# Design review: a minibinder against an RTX toxin-activating lysine-acyltransferase

The target is an RTX toxin-activating lysine-acyltransferase from Alphaproteobacteria.

Target sequence: MTDTNPAPKTVAQMLGEITWLMTQSPIHKQLFIGDLEWFAMPAILVEQFRIFYGPNSPAAVALWAMVSEDTEERLKAGANKLRADEWQGGDRPWLIELIAPFGAQDEILADLSNTVFGGKPFSFHTATPDGQRVVKVYEAAEPSTLN

Starting binder: MSEDRRRIRAALREVLGDDEEKIDEVIWDLQIWHIRLMDAREGRDDSPNTPATARRRARRFDAFAAENLGELLDFLRRQHA

This is the structural model for those sequences.
């Protein structure tokens, strides 16, 4: 008897791993189960997520969107949620969520830049200590300098 | 500085040491997710980034963090282990 093809992970299995990561974050565990419908499901269904694995468990997850100009303006103005159709609405890359309860954020950002965004800049929200929400752009280092 | 922020910073020093810039960076990282998630859950019309909304968000985070310091310290220890 031989094994044939490994079964792919289902949506439920992937959601289970993402929710487990959320329980490892004191902030993300504040969401209700019903919030998963807007928080994670759109990214899972369009396959715009990556789970990073440690030796024994998931270690992090990134969710990203490719948004339209109009959606980008909403995000810059402070929008907190995307509608399902906004996740694939255009060509402007945004990191929407990064859950990394065990660290390594800089390595994860570099990996996403290289393997998902092809070195293109991508945007994400950050905050100042006084509570202002601001946009930051990740820019990969240029591969070489001109002579 | 509020009393809650003072307690939070003192607790973070136990994990991170006396590096005030590092403590600010950690507070930034925790705040961005708290702001986004709580505003979304509360159904707030996405309020403009005004000084008043920023102060409300910072006070809300400080109250949350002060109430949950043990969990936050355990989380940070895992990130720095």
């Amino acid at each position: 008897m031989t094994d044939t093809n490994p079964a792919p992970k289902t949506v439920a299995q992937m959601l289970g791993e993402i929710t487990w990561l959320m329980t490892q974050s004191p902030i993300h565990k504040q969401l209700f189960i019903g919030d998963l419908e807007w928080f994670a499901m759109p990214a899972i269904l369009v396959e715009q997520f990556r789970i990073f694995y440690g030796p024994n468990s998931p270690a992090a997850v990134a969710l990203w969107a490719m948004v339209s100009e109009d959606t980008e303006e909403r995000l810059k103005a402070g929008a907190n949620k995307l509608r399902a159709d906004e996740w694939q609405g255009g060509d402007r890359p945004w990191l929407i969520e990064l859950i990394a309860p065990f660290g390594a954020q800089d390595e994860i950002l570099a990996d996403l830049s290289n393997t998902v965004f092809g070195g293109k800049p991508f945007s994400f929200h950050t905050a100042t200590p006084d509570g202002q929400r601001v946009v930051k752009v990740y820019e990969a280092a240029e591969p070489s300098t001109l002579n | 500085m509020s009393e809650d922020r003072r307690r939070i910073r003192a607790a973070l020093r136990e994990v991170l040491g006396d590096d005030e810039e590092k403590i600010d960076e950690v507070i930034w990282d925790l705040q961005i997710w708290h702001i986004r998630l709580m505003d979304a859950r509360e159904g707030r019309d996405d309020s403009p980034n005004t000084p008043a909304t920023a102060r409300r968000r910072a006070r809300r985070f400080d109250a949350f963090a002060a109430e949950n310091l043990g969990e936050l310290l355990d989380f940070l220890r895992r990130q720095h282990a």

All structures and effects described here come from computation rather than experiment.

## R41→E

Binder R41, on helix 2, hydrogen-bonds to the backbone of target Q30 and rests against F32. Predicted binding after R41→E is weaker than that of the starting design. The variant has no reliable pose, but a carboxylate would plausibly lose the hydrogen bond and be repelled by nearby target D35.

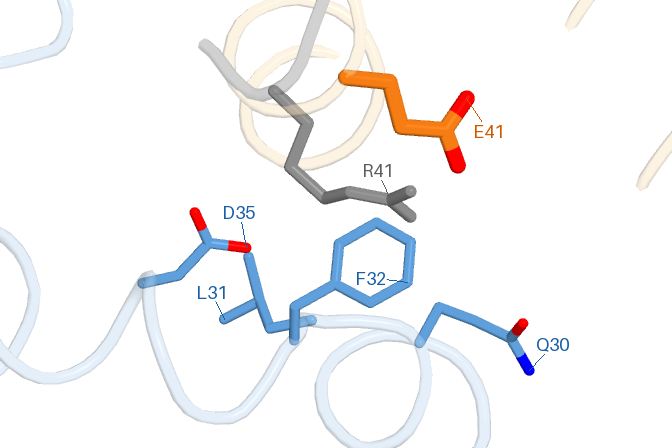
R41→E beside target Q30, F32 and D35, with the old side chain gray, the new one orange and target residues blue. Throughout, dashed lines are the polar contacts of just the one model drawn; the text goes by what most predictions agree on, which may be fewer bonds.

## E71→I

On helix 3, binder E71 touches target P26 and forms a salt bridge with K29. Introduced into the binder, E71→I lowers the predicted affinity. The modelled complex is uncertain, though the missing charge pair is a likely cause.

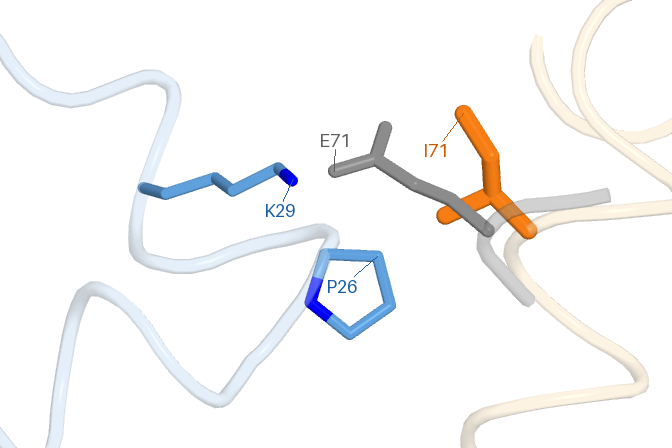
E71→I near target P26 and K29.

## Q79→R

Binder Q79, near the end of helix 3, hydrogen-bonds to the backbone of target A100 and lies along P101, F102 and G103. Set against the current lead, still the starting design, Q79→R is about equal in predicted binding. Arginine loses the hydrogen bond and target G103 but keeps P101 and F102 and reaches Q105, which may compensate.

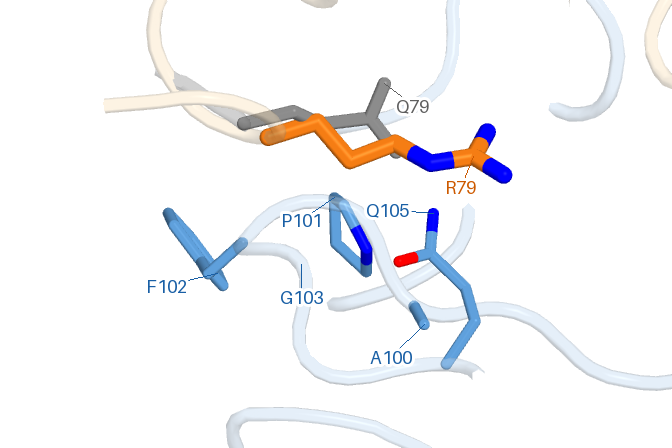
Q79→R with target A100, P101, F102, G103 and Q105.

## F75→R

Binder F75, on helix 3, covers target S25, P26 and P101. Binding after F75→R is computed to be weaker. No dependable pose emerges; a charged side chain probably makes a poor partner for these nonpolar proline rings.

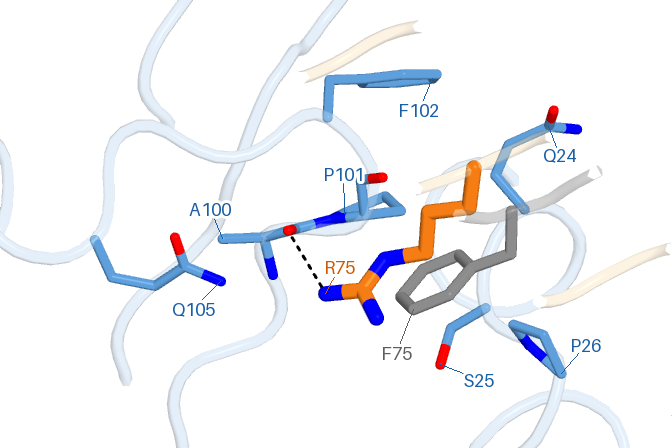
F75→R among target S25, P26 and P101.

## Q79→W

This swap puts tryptophan where the binder's glutamine meets the target loop from A100 to G103. With Q79→W, the predicted affinity is compromised. The binder cannot be placed with confidence. Since arginine is tolerated without the hydrogen bond, the rigid bulk of the ring is the likelier problem.

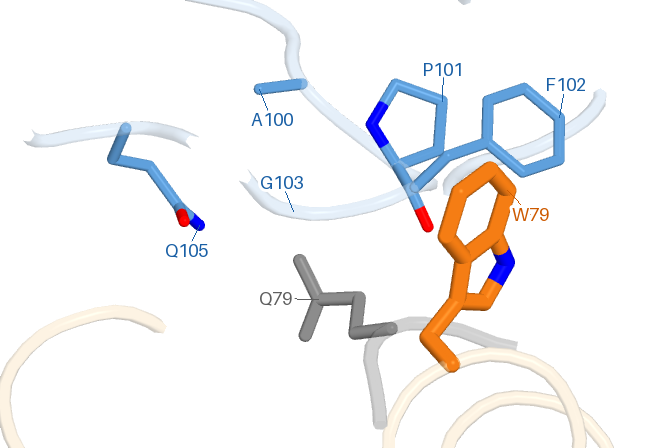
Q79→W laid onto the earlier design's pose, beside target A100, P101 and F102.

## R55→H

Binder R55, on helix 3, has no persistent contact with the target. Compared with the current lead, the R55→H design is predicted to bind about as well. Histidine only grazes target D130, suggesting a peripheral position.

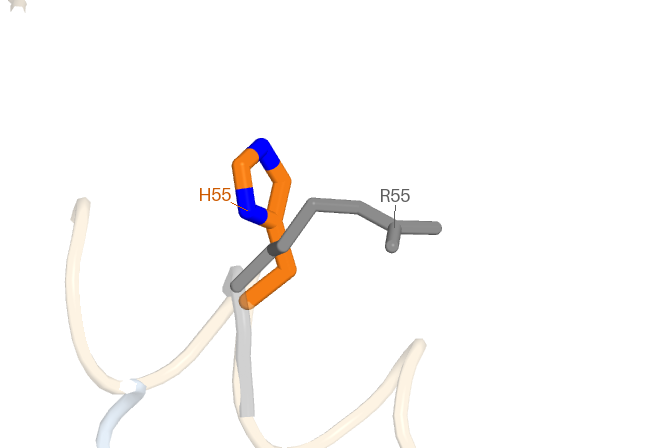
R55→H, with no target residue close enough to be drawn.

## F75→L

Leucine replaces the binder's aromatic ring over target S25, P26 and P101. Modelled binding after F75→L is about the same. Leucine gives up target S25 but still meets both prolines, so nonpolar coverage seems to matter more than aromaticity.

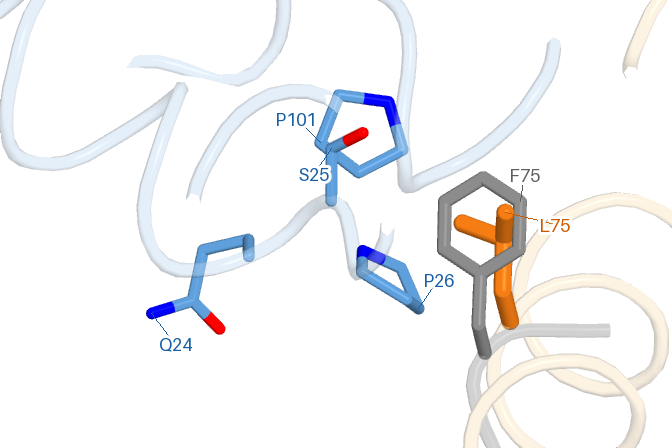
F75→L beside target S25, P26 and P101.

## L37→V

Binder L37, on helix 2, nestles among target I27, H28, L31 and F39. Introducing L37→V roughly conserves the predicted affinity. Valine keeps target I27 and L31 and adds Q30, while losing H28 and F39. This largely nonpolar patch appears to accept a smaller hydrophobic residue.

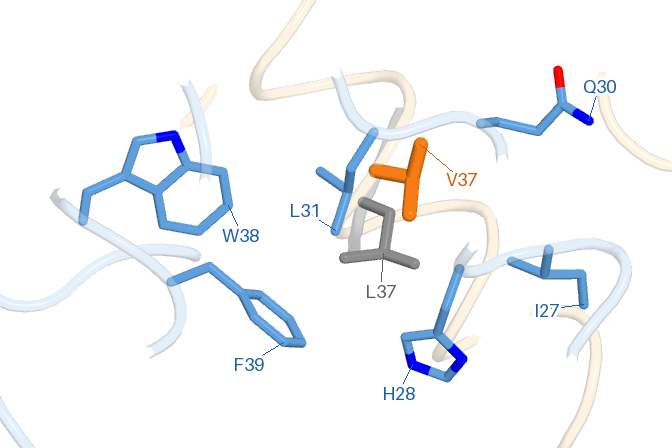
L37→V among target I27, H28, Q30, L31 and F39.

## F75→V

Valine now takes the place of binder F75 against target S25, P26 and P101. Next to the current lead, the F75→V design has inferior predicted binding. Its pose is unresolved, but valine may be too short to span the prolines as leucine does, and its β-branching suits a helix less well.

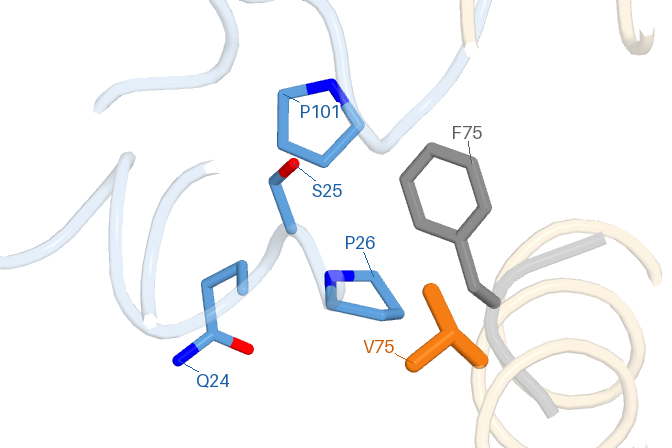
F75→V near target S25, P26 and P101.

## W33→Q

Binder W33, on helix 2, contacts target I27 and H28 on a helix and E97 and L98 on a strand. Predicted binding after W33→Q is far stronger, and this design becomes the current lead. Glutamine retains only target I27, while binder R36 gains contact with target R133. The indole may have crowded a partly polar site that better accommodates a slimmer amide: touching more of the target need not mean fitting it better.

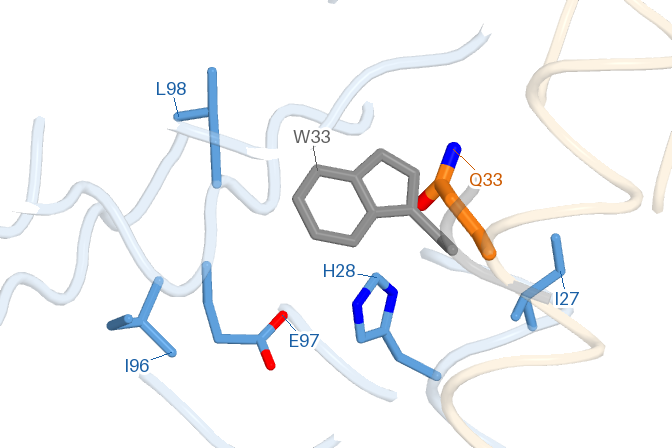
W33→Q with target I27, H28, E97 and L98.

## Q31→I

Binder Q31, also on helix 2, makes no lasting target contact. Added to the current lead, Q31→I improves the predicted affinity and is carried forward with W33→Q. Isoleucine has no lasting contact either, but hydrogen bonds appear from binder D29 to target T126 and from binder S47 to target G78 and N80. The effect is presumably indirect, perhaps through the binder's own packing.

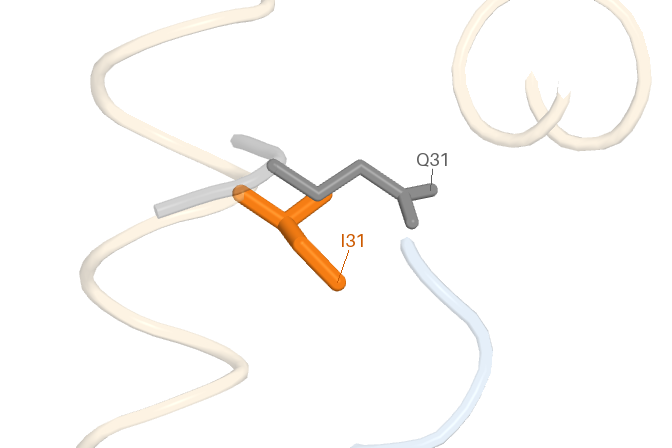
Q31→I, with no target residue near enough to show.

## F64→Q

Binder F64, on helix 3, lies against target P26, I27 and Q30. Set against the current lead, F64→Q is essentially indistinguishable in predicted binding and is not kept. Glutamine merely brushes target Q30, so the ring's contacts appear dispensable.

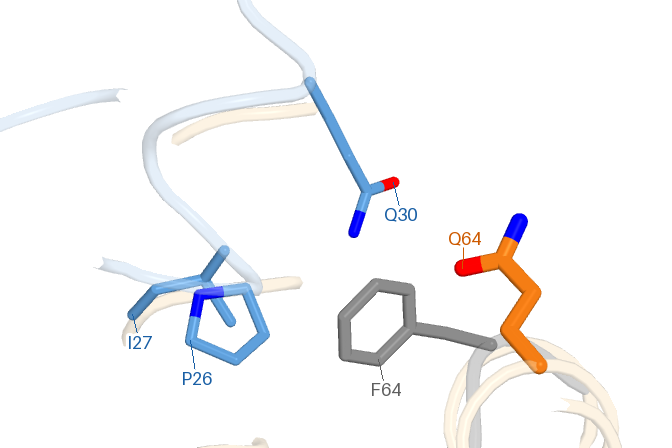
F64→Q beside target P26, I27 and Q30.

## A54→G

Binder A54 sits in helix 3 without a consistent target partner. Binding after A54→G is predicted to be far weaker. Glycine also lacks a partner, yet hydrogen bonds from binder W28, D29 and S47 to target P129, T126 and G78, respectively, disappear. Its flexibility may loosen the helix and disturb the fold that positions those residues.

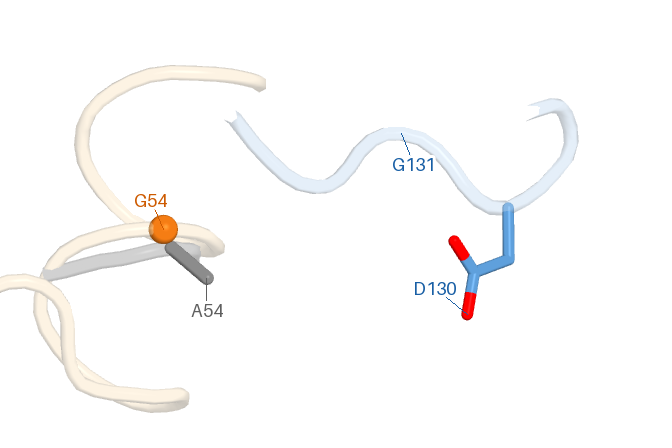
A54→G near target D130 and G131.

## R41→L

In the current lead, binder R41 hydrogen-bonds to the backbone of target Q30 and contacts L31, F32 and D35. Introducing R41→L severely compromises the computed affinity. Leucine retains target L31 and F32 but loses the hydrogen bond and D35. Together with the glutamate design, this suggests that the site needs a long, positively charged hydrogen-bond donor.

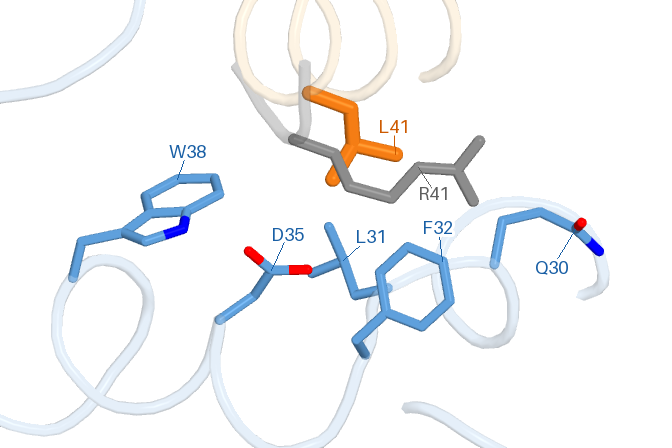
R41→L with target Q30, L31, F32 and D35.

## L37→H

Histidine replaces the binder leucine among target I27, H28, L31 and F39. Against the current lead, the L37→H design is far inferior in predicted binding. Histidine keeps these neighbours except I27, and binder W28 loses contacts along the target loop from P129 to G131. Given that valine is tolerated in the starting design, burying a polar ring is the probable cost.

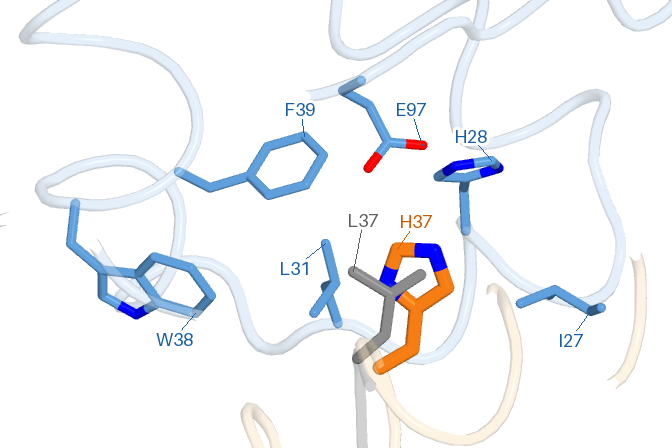
L37→H among target I27, H28, L31 and F39.

## M38→T

Binder M38, on helix 2, leans on target Q30. Modelled binding after M38→T is much weaker. Threonine makes no sustained target contact. However, the same Q30 contact vanishes without penalty in the Q79→R, F75→L and L37→V designs, so poorer helix stability or internal packing may be the better explanation.

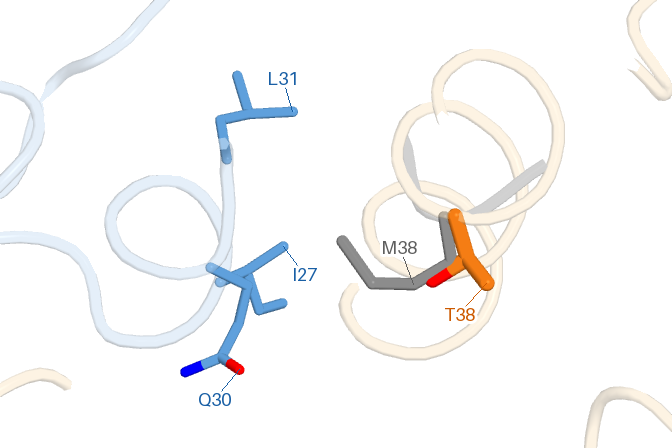
M38→T near target I27, Q30 and L31.

## S47→E

Binder S47, in the loop between helices 2 and 3, pairs its backbone with that of target G78 and hydrogen-bonds to N80. Introduced into the binder, S47→E improves the predicted affinity, and the design becomes the current lead. Glutamate has no steady target partner. Elsewhere, binder D45 meets target A79, binder E25 meets target P129, and the backbone of binder A40 hydrogen-bonds to target K81, while some other hydrogen bonds are lost. The loop may settle differently, but the contacts do not clearly explain the gain.

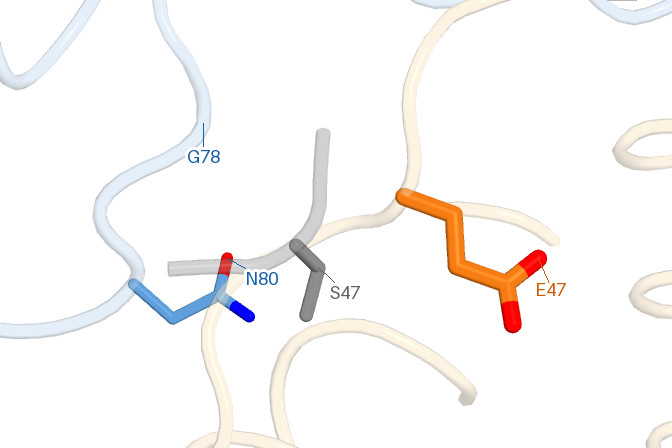
S47→E beside target G78 and N80.

## W33→Q/Q31→I/S47→E

The best design overall carries W33→Q/Q31→I/S47→E. Its interface is confidently modelled, and its predicted binding is far stronger than that of the start.

Final binder: MSEDRRRIRAALREVLGDDEEKIDEVIWDLIIQHIRLMDAREGRDDEPNTPATARRRARRFDAFAAENLGELLDFLRRQHA

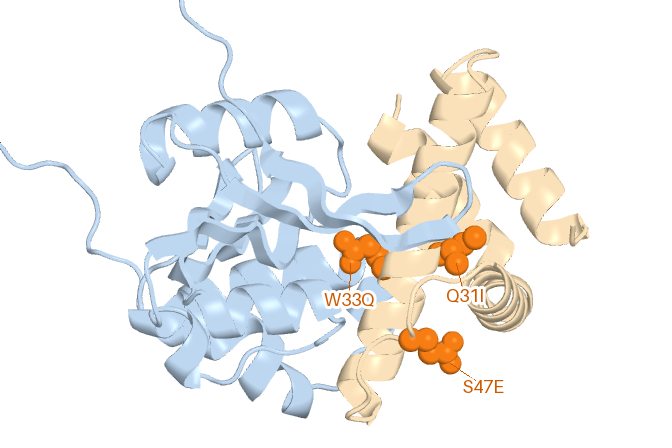
The final complex, with the target pale blue, the binder pale orange and the side chains that differ from the start as orange spheres.

## What this target wants from a binder

On binder helix 2, the predictions favor arginine at 41, reaching the backbone of target Q30 and nearby D35, and an aliphatic residue at 37 against target I27 and L31. At binder position 33, they strongly prefer glutamine to tryptophan. Binder R36 pairs with target E97, and binder W28 lies on the target's P129 loop, though no swap tests either.

On helix 3, they favor glutamate at 71 opposite target K29, phenylalanine or leucine at 75 over target P26 and P101, and flexible, polar glutamine or arginine at 79. Binder positions 55 and 64 tolerate the swaps tried. Away from direct contact, isoleucine at 31, glutamate at 47 and alanine at 54 are preferred, possibly because they shape the binder itself.

The predictions argue against glutamate or leucine at binder position 41, histidine at 37, isoleucine at 71, arginine or valine at 75, and tryptophan at 79. They also disfavor the poor helix formers threonine at 38 and glycine at 54, even though the residues replaced have little or no contact with the target.